Scientist: How does a small helical protein grip a surface where greasy side chains lie among acids and bases? It has to cover the nonpolar parts without stranding a charge. Our target is a GNAT family N-acetyltransferase from Psychrobacillus, and the binder is a 63-residue minibinder.

The target sequence is: MKGEMKMQIKMLQTEEDWQAVYPLIQQLRPHLTEDRYFELLKQMPTYQGLVIMDGALKAFIGFEECHNFYNERHIFVHDFVTNENDRSKGYGEMLMEALITHAKEYQFACIALESGIQRYDAHRFYETKMGFNKWCYSFRRKVFS

The starting binder is: MTYTDEELLEVVKEKAKEFGEVSPKTDALLFAGRLYLSLKEEGFSLDNISKARDVFYDYYIKQ

Predicted complex (target, then binder):
């Protein structure tokens, strides 16, 4: 009798936790190999993750405490993905609400994120469901050809 | 529709009873998520849901 587990939202803490999340993160980052994933995680000691479980892993949000002169102390969301077969079931909304509650508990001033210009569904989600506003453009430049 | 903080606190308390074993204090992240989804399903505006989140936090978490 599998799938009788209670719904759970938890902060990732152990290597086993991060191992279990990799397949979901790969859905968002399809060229990310498992070896590279763990290699990068070692270089990201302040990166934190929340997941929602409902029998199985349904969504992941990865974030970091950041500081700058205009947002001050804030949370920056780097990765946010709902399992492809479980979209539009409220898991993303519940997980973002959990992050907002976490941010209030630790007195962060705001939550910020970037979303690819082509990700129209994500933009609609942030603006119409989660209360985000468009703020600025993100510009990137390669250093090496 | 506009709700007062007192009305929203009563809504939050009723959800705490409805959700049963999901404690708003000791399982706050899951409670927050379920609160959002439940209020959305009942037709609460985003503004009222945001106020409910603040009231939930103030009553169960902040103290």
């Amino acid at each position: 009798m599998k799938g009788e587990m209670k719904m759970q939202i938890k902060m990732l803490q152990t290597e086993e936790d991060w191992q279990a999340v990799y397949p979901l993160i790969q859905q968002l980052r399809p060229h990310l190999t498992e070896d590279r994933y763990f290699e990068l995680l070692k270089q990201m000691p302040t990166y934190q993750g929340l997941v929602i479980m409902d029998g199985a892993l349904k969504a992941f949000i990865g974030f970091e405490e950041c500081h700058n002169f205009y947002n001050e102390r804030h949370i920056f969301v780097h990765d946010f993905v709902t399992n492809e077969n479980d979209r539009s079931k409220g898991y993303g909304e519940m997980l973002m609400e959990a992050l907002i509650t976490h941010a209030k508990e630790y007195q962060f001033a705001c939550i910020a994120l970037e979303s690819g210009i082509q990700r129209y569904d994500a933009h609609r989600f942030y603006e119409t469901k989660m209360g985000f506003n468009k703020w600025c453009y993100s510009f990137r430049r390669k250093v090496f050809s | 529709m506009t709700y007062t903080d007192e009305e929203l606190l009563e809504v939050v308390k009723e959800k705490a009873k409805e959700f049963g074993e999901v404690s708003p204090k000791t399982d706050a992240l899951l409670f927050a998520g379920r609160l959002y989804l439940s209020l959305k399903e009942e037709g609460f505006s985003l503004d009222n849901i945001s106020k409910a989140r603040d009231v939930f936090y103030d009553y169960y978490i902040k103290q």

Colleague: The complexes here are all models, so every binding outcome is a prediction, not a measurement. The site centres on a target helix bearing E93, M94, E97, T101, K104 and E105, with M7 and I9 to one side and K129 and M130 to the other. The binder meets it with its second and third helices. Each design is compared with the baseline, the best one so far.

Scientist: Take K40R, in the binder's second helix. K40 forms a salt bridge with the target's E93 and lies near the like-charged K129. What happens?

Colleague: The modelled interaction gets stronger, and this becomes the baseline. Yet R40 only grazes the target's T128 and K129, without the salt bridge, and the binder's Y36 loses its hydrogen bond to E93. The contacts don't explain the gain.

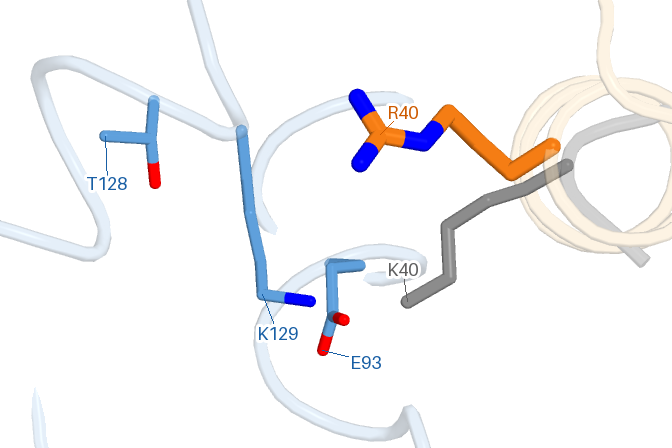
K40R beside target E93, T128 and K129, with the old side chain gray, the new one orange and target residues blue. Only one of the repeated predictions is pictured each time, with dashes for its possible hydrogen bonds; the text counts only contacts that most of the models share.

Scientist: What about V12I? V12 is in the first helix and makes no lasting contact with the target.

Colleague: Predicted binding stays about level, so valine remains. I12 doesn't reach the target either, which probably explains it, although the binder's Y57 loses contact with E105.

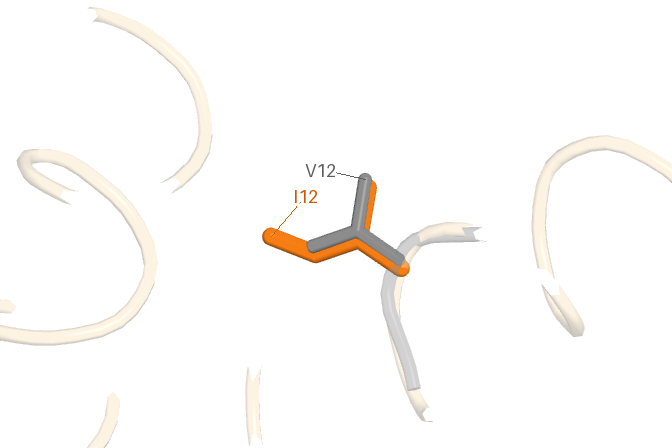
V12I, with no target residue near enough to draw.

Scientist: Now L30V with L46N. In the second helix, L30 rests against the target's M7 and I9; in the third, L46 leans on K129.

Colleague: The modelled interaction gets much weaker, with no reliable placement of the binder, so both leucines stay. Valine may be too short to cover M7 and I9, or asparagine may disturb the third helix. The pair doesn't tell us which.

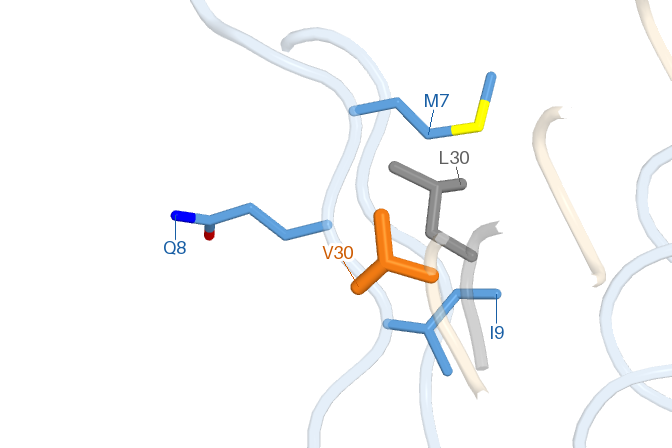
L30V with target M7, Q8 and I9.

Scientist: And F56H with Y57T, in the third helix? F56 just brushes the target's T101, while Y57 lies against K104 and E105.

Colleague: There is little change in the modelled interaction, and neither is kept. H56 still brushes T101, and T57 touches K104 but not E105. Apparently neither original ring is essential in this setting.

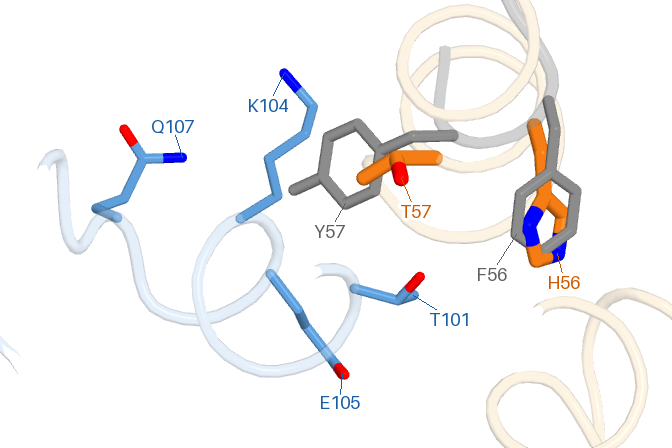
Y57T and F56H with target T101, K104, E105 and Q107.

Scientist: Consider Y36R with Y57F. Y36, in the second helix, lies against E93, E97 and M130 and hydrogen bonds to the backbone of K129. Y57 has those contacts with K104 and E105.

Colleague: Together they strengthen the modelled interaction and join the baseline. R36 keeps the tyrosine's contacts, including the hydrogen bond, and adds salt bridges to E93 and E97. R40 now packs against and pairs with E93 too, while F57 touches what Y57 did. Arginine plausibly suits this spot because its long stem covers nonpolar atoms while its tip meets the acids, though this design doesn't separate the two mutations.

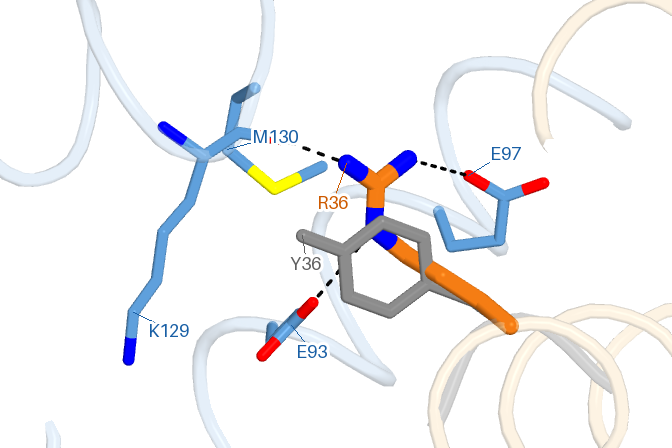
Y36R with target E93, E97, K129 and M130.

Scientist: What do A32V and R36A do? A32 sits against the target's T101, one turn from R36 and its links to E93, E97, K129 and M130.

Colleague: The modelled interaction weakens sharply, and both are dropped. V32 still meets T101, but A36 retains only a contact with E97. The binder's R40 gains contact with K129, while L29 loses H102 and R53 loses packing against E97 and K104. Removing arginine's charge and reach is a likely cause, but the bulkier valine could also be nudging the helix.

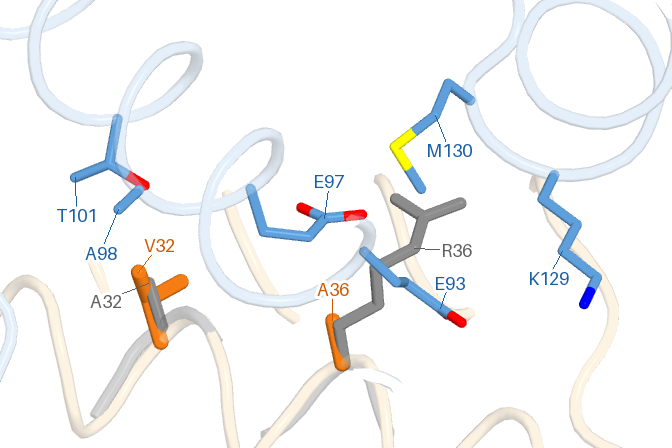
R36A and A32V with target E93, E97, A98, T101, K129 and M130.

Scientist: Then D54T with F56W, in the third helix. D54 has a salt bridge with the target's K104, and F56 skims T101.

Colleague: The modelled interaction is far weaker and no dependable complex emerges, so the baseline stands. Threonine cannot supply a negative charge for K104, and tryptophan needs more room than phenylalanine. Either could be responsible.

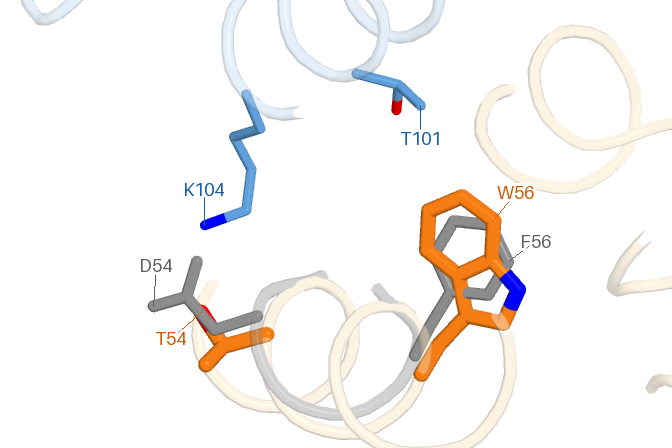
D54T and F56W with target T101 and K104.

Scientist: How about L29F with F57N? L29, in the second helix, nestles among the target's I9, A98, T101 and H102. F57 covers K104 and E105.

Colleague: That pair greatly weakens the modelled interaction and is set aside. The binder's position is too uncertain to read contacts. A rigid ring may not fit the leucine's niche. Asparagine, a poor helix former, might contribute, although threonine's earlier showing suggests that position 57 can accept a small polar residue.

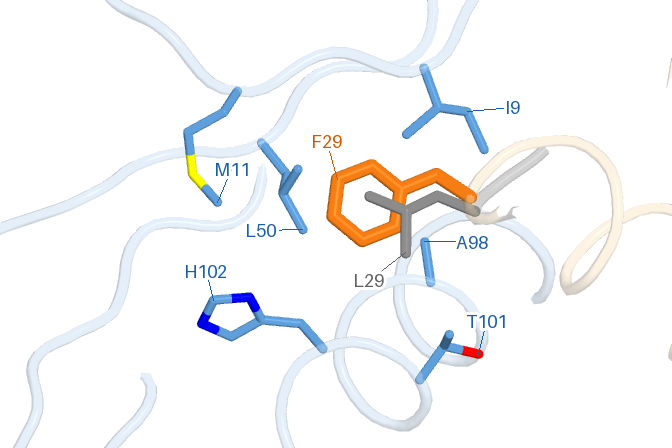
L29F with target I9, M11, L50, A98, T101 and H102.

Scientist: What of R36E alone? The arginine pairs with E93 and E97, touches M130 and bonds to the K129 backbone.

Colleague: Much weaker, in the model, and without a trustworthy binding arrangement. R36 stays. Here the loss belongs to one mutation, and the likely reason is that glutamate removes the salt bridges while putting a negative charge beside the target's acids.

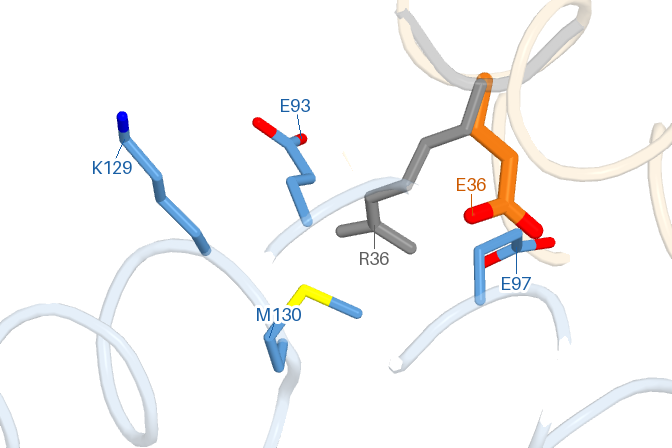
R36E laid onto the earlier design's pose, with target E93, E97, K129 and M130.

Scientist: And R34W with R36N? R34, also in the second helix, only skirts the target's M94, while R36 has the network we just described.

Colleague: The modelled interaction falls off steeply, so neither carries forward. W34 gains no real hold on M94, N36 touches only E97, and the binder's R53 slips off K104. Tryptophan may share the blame, but alanine, glutamate and asparagine at 36 all lack the length and positive charge of arginine, which fits their results.

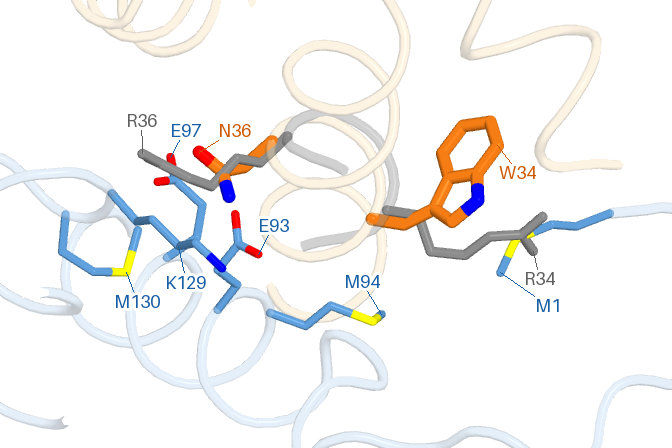
R36N and R34W with target M1, E93, M94, E97, K129 and M130.

Scientist: Take F57M, replacing the ring that lies along K104 and E105.

Colleague: The modelled interaction is essentially unchanged, and F57 remains. Methionine keeps those contacts and reaches T101, while the binder's R53 loses packing against E97. A flexible chain seems to cover the carbon stems of these charged residues about as well as a ring.

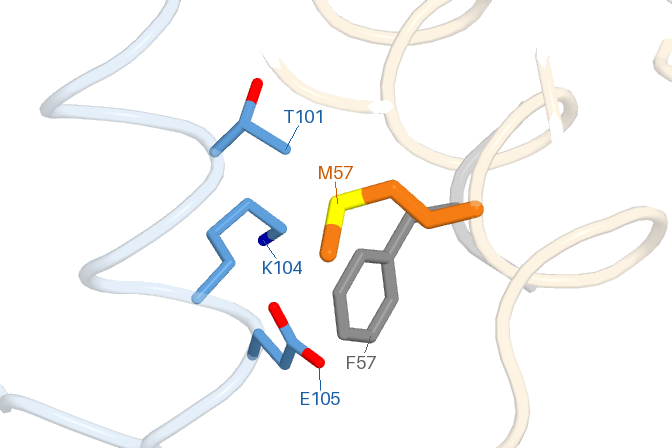
F57M with target T101, K104 and E105.

Scientist: Now L46D with N48Y, in the third helix. In this baseline L46 only grazes the target's T128 and K129, and N48 has no persistent contact.

Colleague: The modelled interaction gets stronger, and the baseline takes both. D46 lightly touches K129, M130 and G131, and Y48 stays clear of the target. Meanwhile R36 loses its salt bridge to E93, and R53 its packing on K104. These contacts don't account for the gain. An aspartate might suit the nearby lysine, or steady the start of its own helix, but neither mutation is isolated.

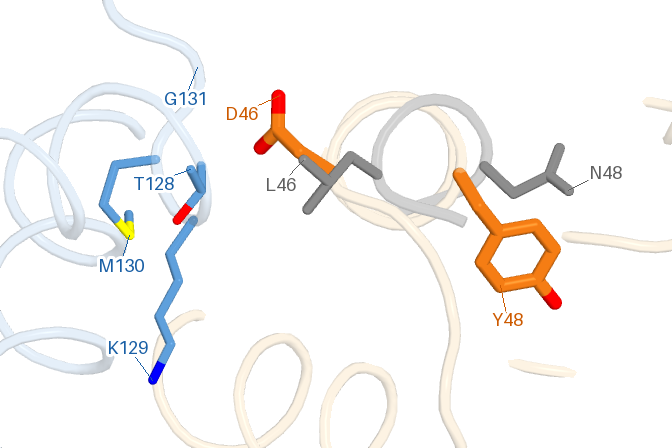
L46D and N48Y with target T128, K129, M130 and G131.

Scientist: What about E21D with F56W? E21, in a binder loop, just reaches the target's K6, and F56 is at the edge of T101.

Colleague: A large weakening of the modelled interaction follows, and both are discarded. D21 still brushes K6, and W56 now packs against T101, so added contact need not help. Tryptophan appears in an earlier weakened design too, which makes its bulk a suspect.

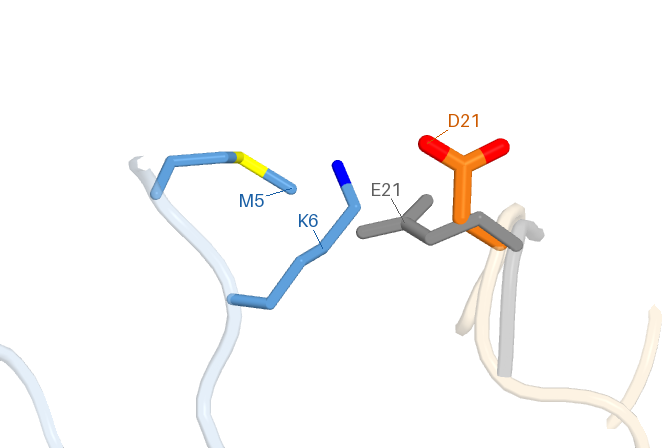
E21D with target M5 and K6.

Scientist: And E21D by itself, shortening that loop residue beside K6?

Colleague: The modelled interaction hardly moves, so E21 stays. D21 has no stable target contact, suggesting that the touch on K6 matters little. This points to F56W as the cause of the preceding loss, perhaps through crowding against T101 or within the binder.

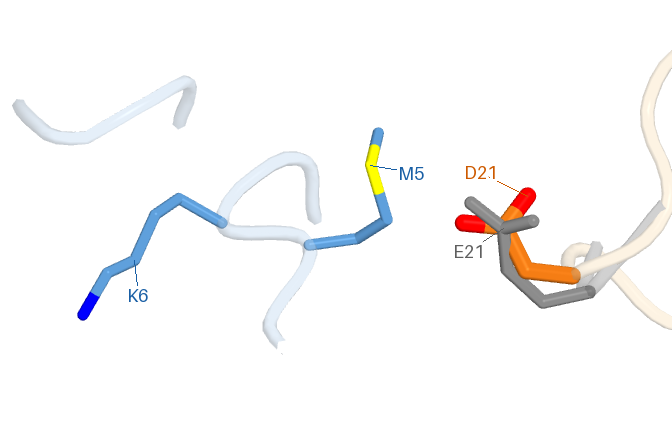
E21D with target M5 and K6.

Scientist: How does G33A fare? G33, in the second helix, faces the target's M94 and E97 with only glancing contact.

Colleague: It makes the modelled interaction weaker, and glycine is retained. A33 packs against M94, and R36 regains its salt bridge with E93. Alanine usually favors a helix more than glycine does, but here even a methyl group may keep binder and target from settling closely. The added contacts alone don't explain the loss.

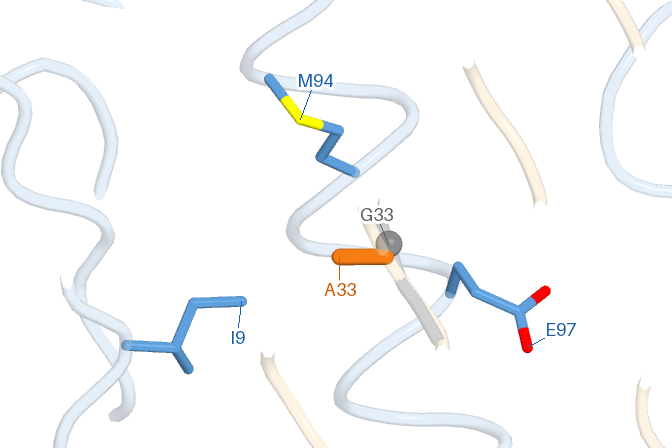
G33A with target I9, M94 and E97.

Scientist: Consider L37K with D46L. L37, in the second helix, covers the target's G90 and M94, and D46 skims K129, M130 and G131.

Colleague: The modelled interaction becomes far weaker, so the baseline holds. K37 still contacts G90 and M94, L46 leans on K129, and the binder's I61 picks up E105. Placing a charge against methionine is plausibly costly, but restoring L46 may also undo some of the earlier gain.

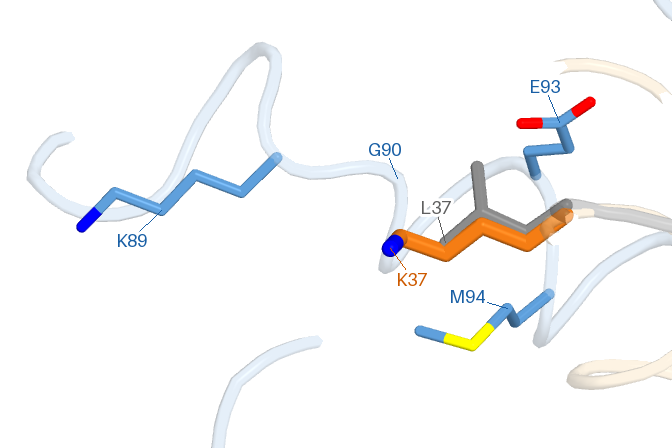
L37K with target K89, G90, E93 and M94.

Scientist: Which design comes out best overall?

Colleague: The one carrying Y36R, K40R, L46D, N48Y and Y57F. Its modelled interaction is much stronger than the starting binder's, and its interface is predicted with confidence.

Its sequence is: MTYTDEELLEVVKEKAKEFGEVSPKTDALLFAGRLRLSLREEGFSDDYISKARDVFFDYYIKQ

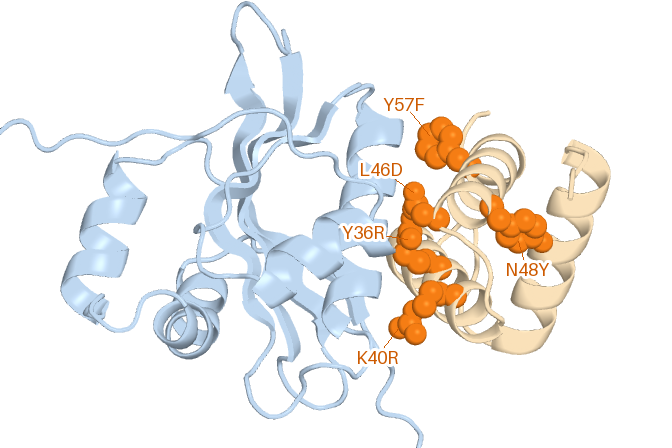
The whole final complex, with the target pale blue, the binder pale orange and side chains that differ from the start as orange spheres.

Scientist: So what does this target want from a binder?

Colleague: The predictions favor nonpolar packing flanked by matched charges. On the binder's second helix, L29 fits among the target's I9, A98, T101 and H102, L30 covers M7 and I9, and L37 covers G90 and M94. Small residues lie between them, A32 against T101 and G33 facing M94. Long, positive side chains meet the target's acids: R36 and R53 pair with E97, R40 pairs with E93, and R36 also bonds to the K129 backbone. The binder's D54 complements K104. Position 57 is forgiving, with a ring or methionine serving along K104 and E105, and D46 and Y48 are favored as a pair.

The clearest things to avoid, by these predictions, are an acid at 36, even a methyl group at 33, and tryptophan at 56. Short side chains at 36, a ring at 29, valine at 30, lysine at 37 and loss of the acid at 54 also look risky, though each appears only alongside another mutation.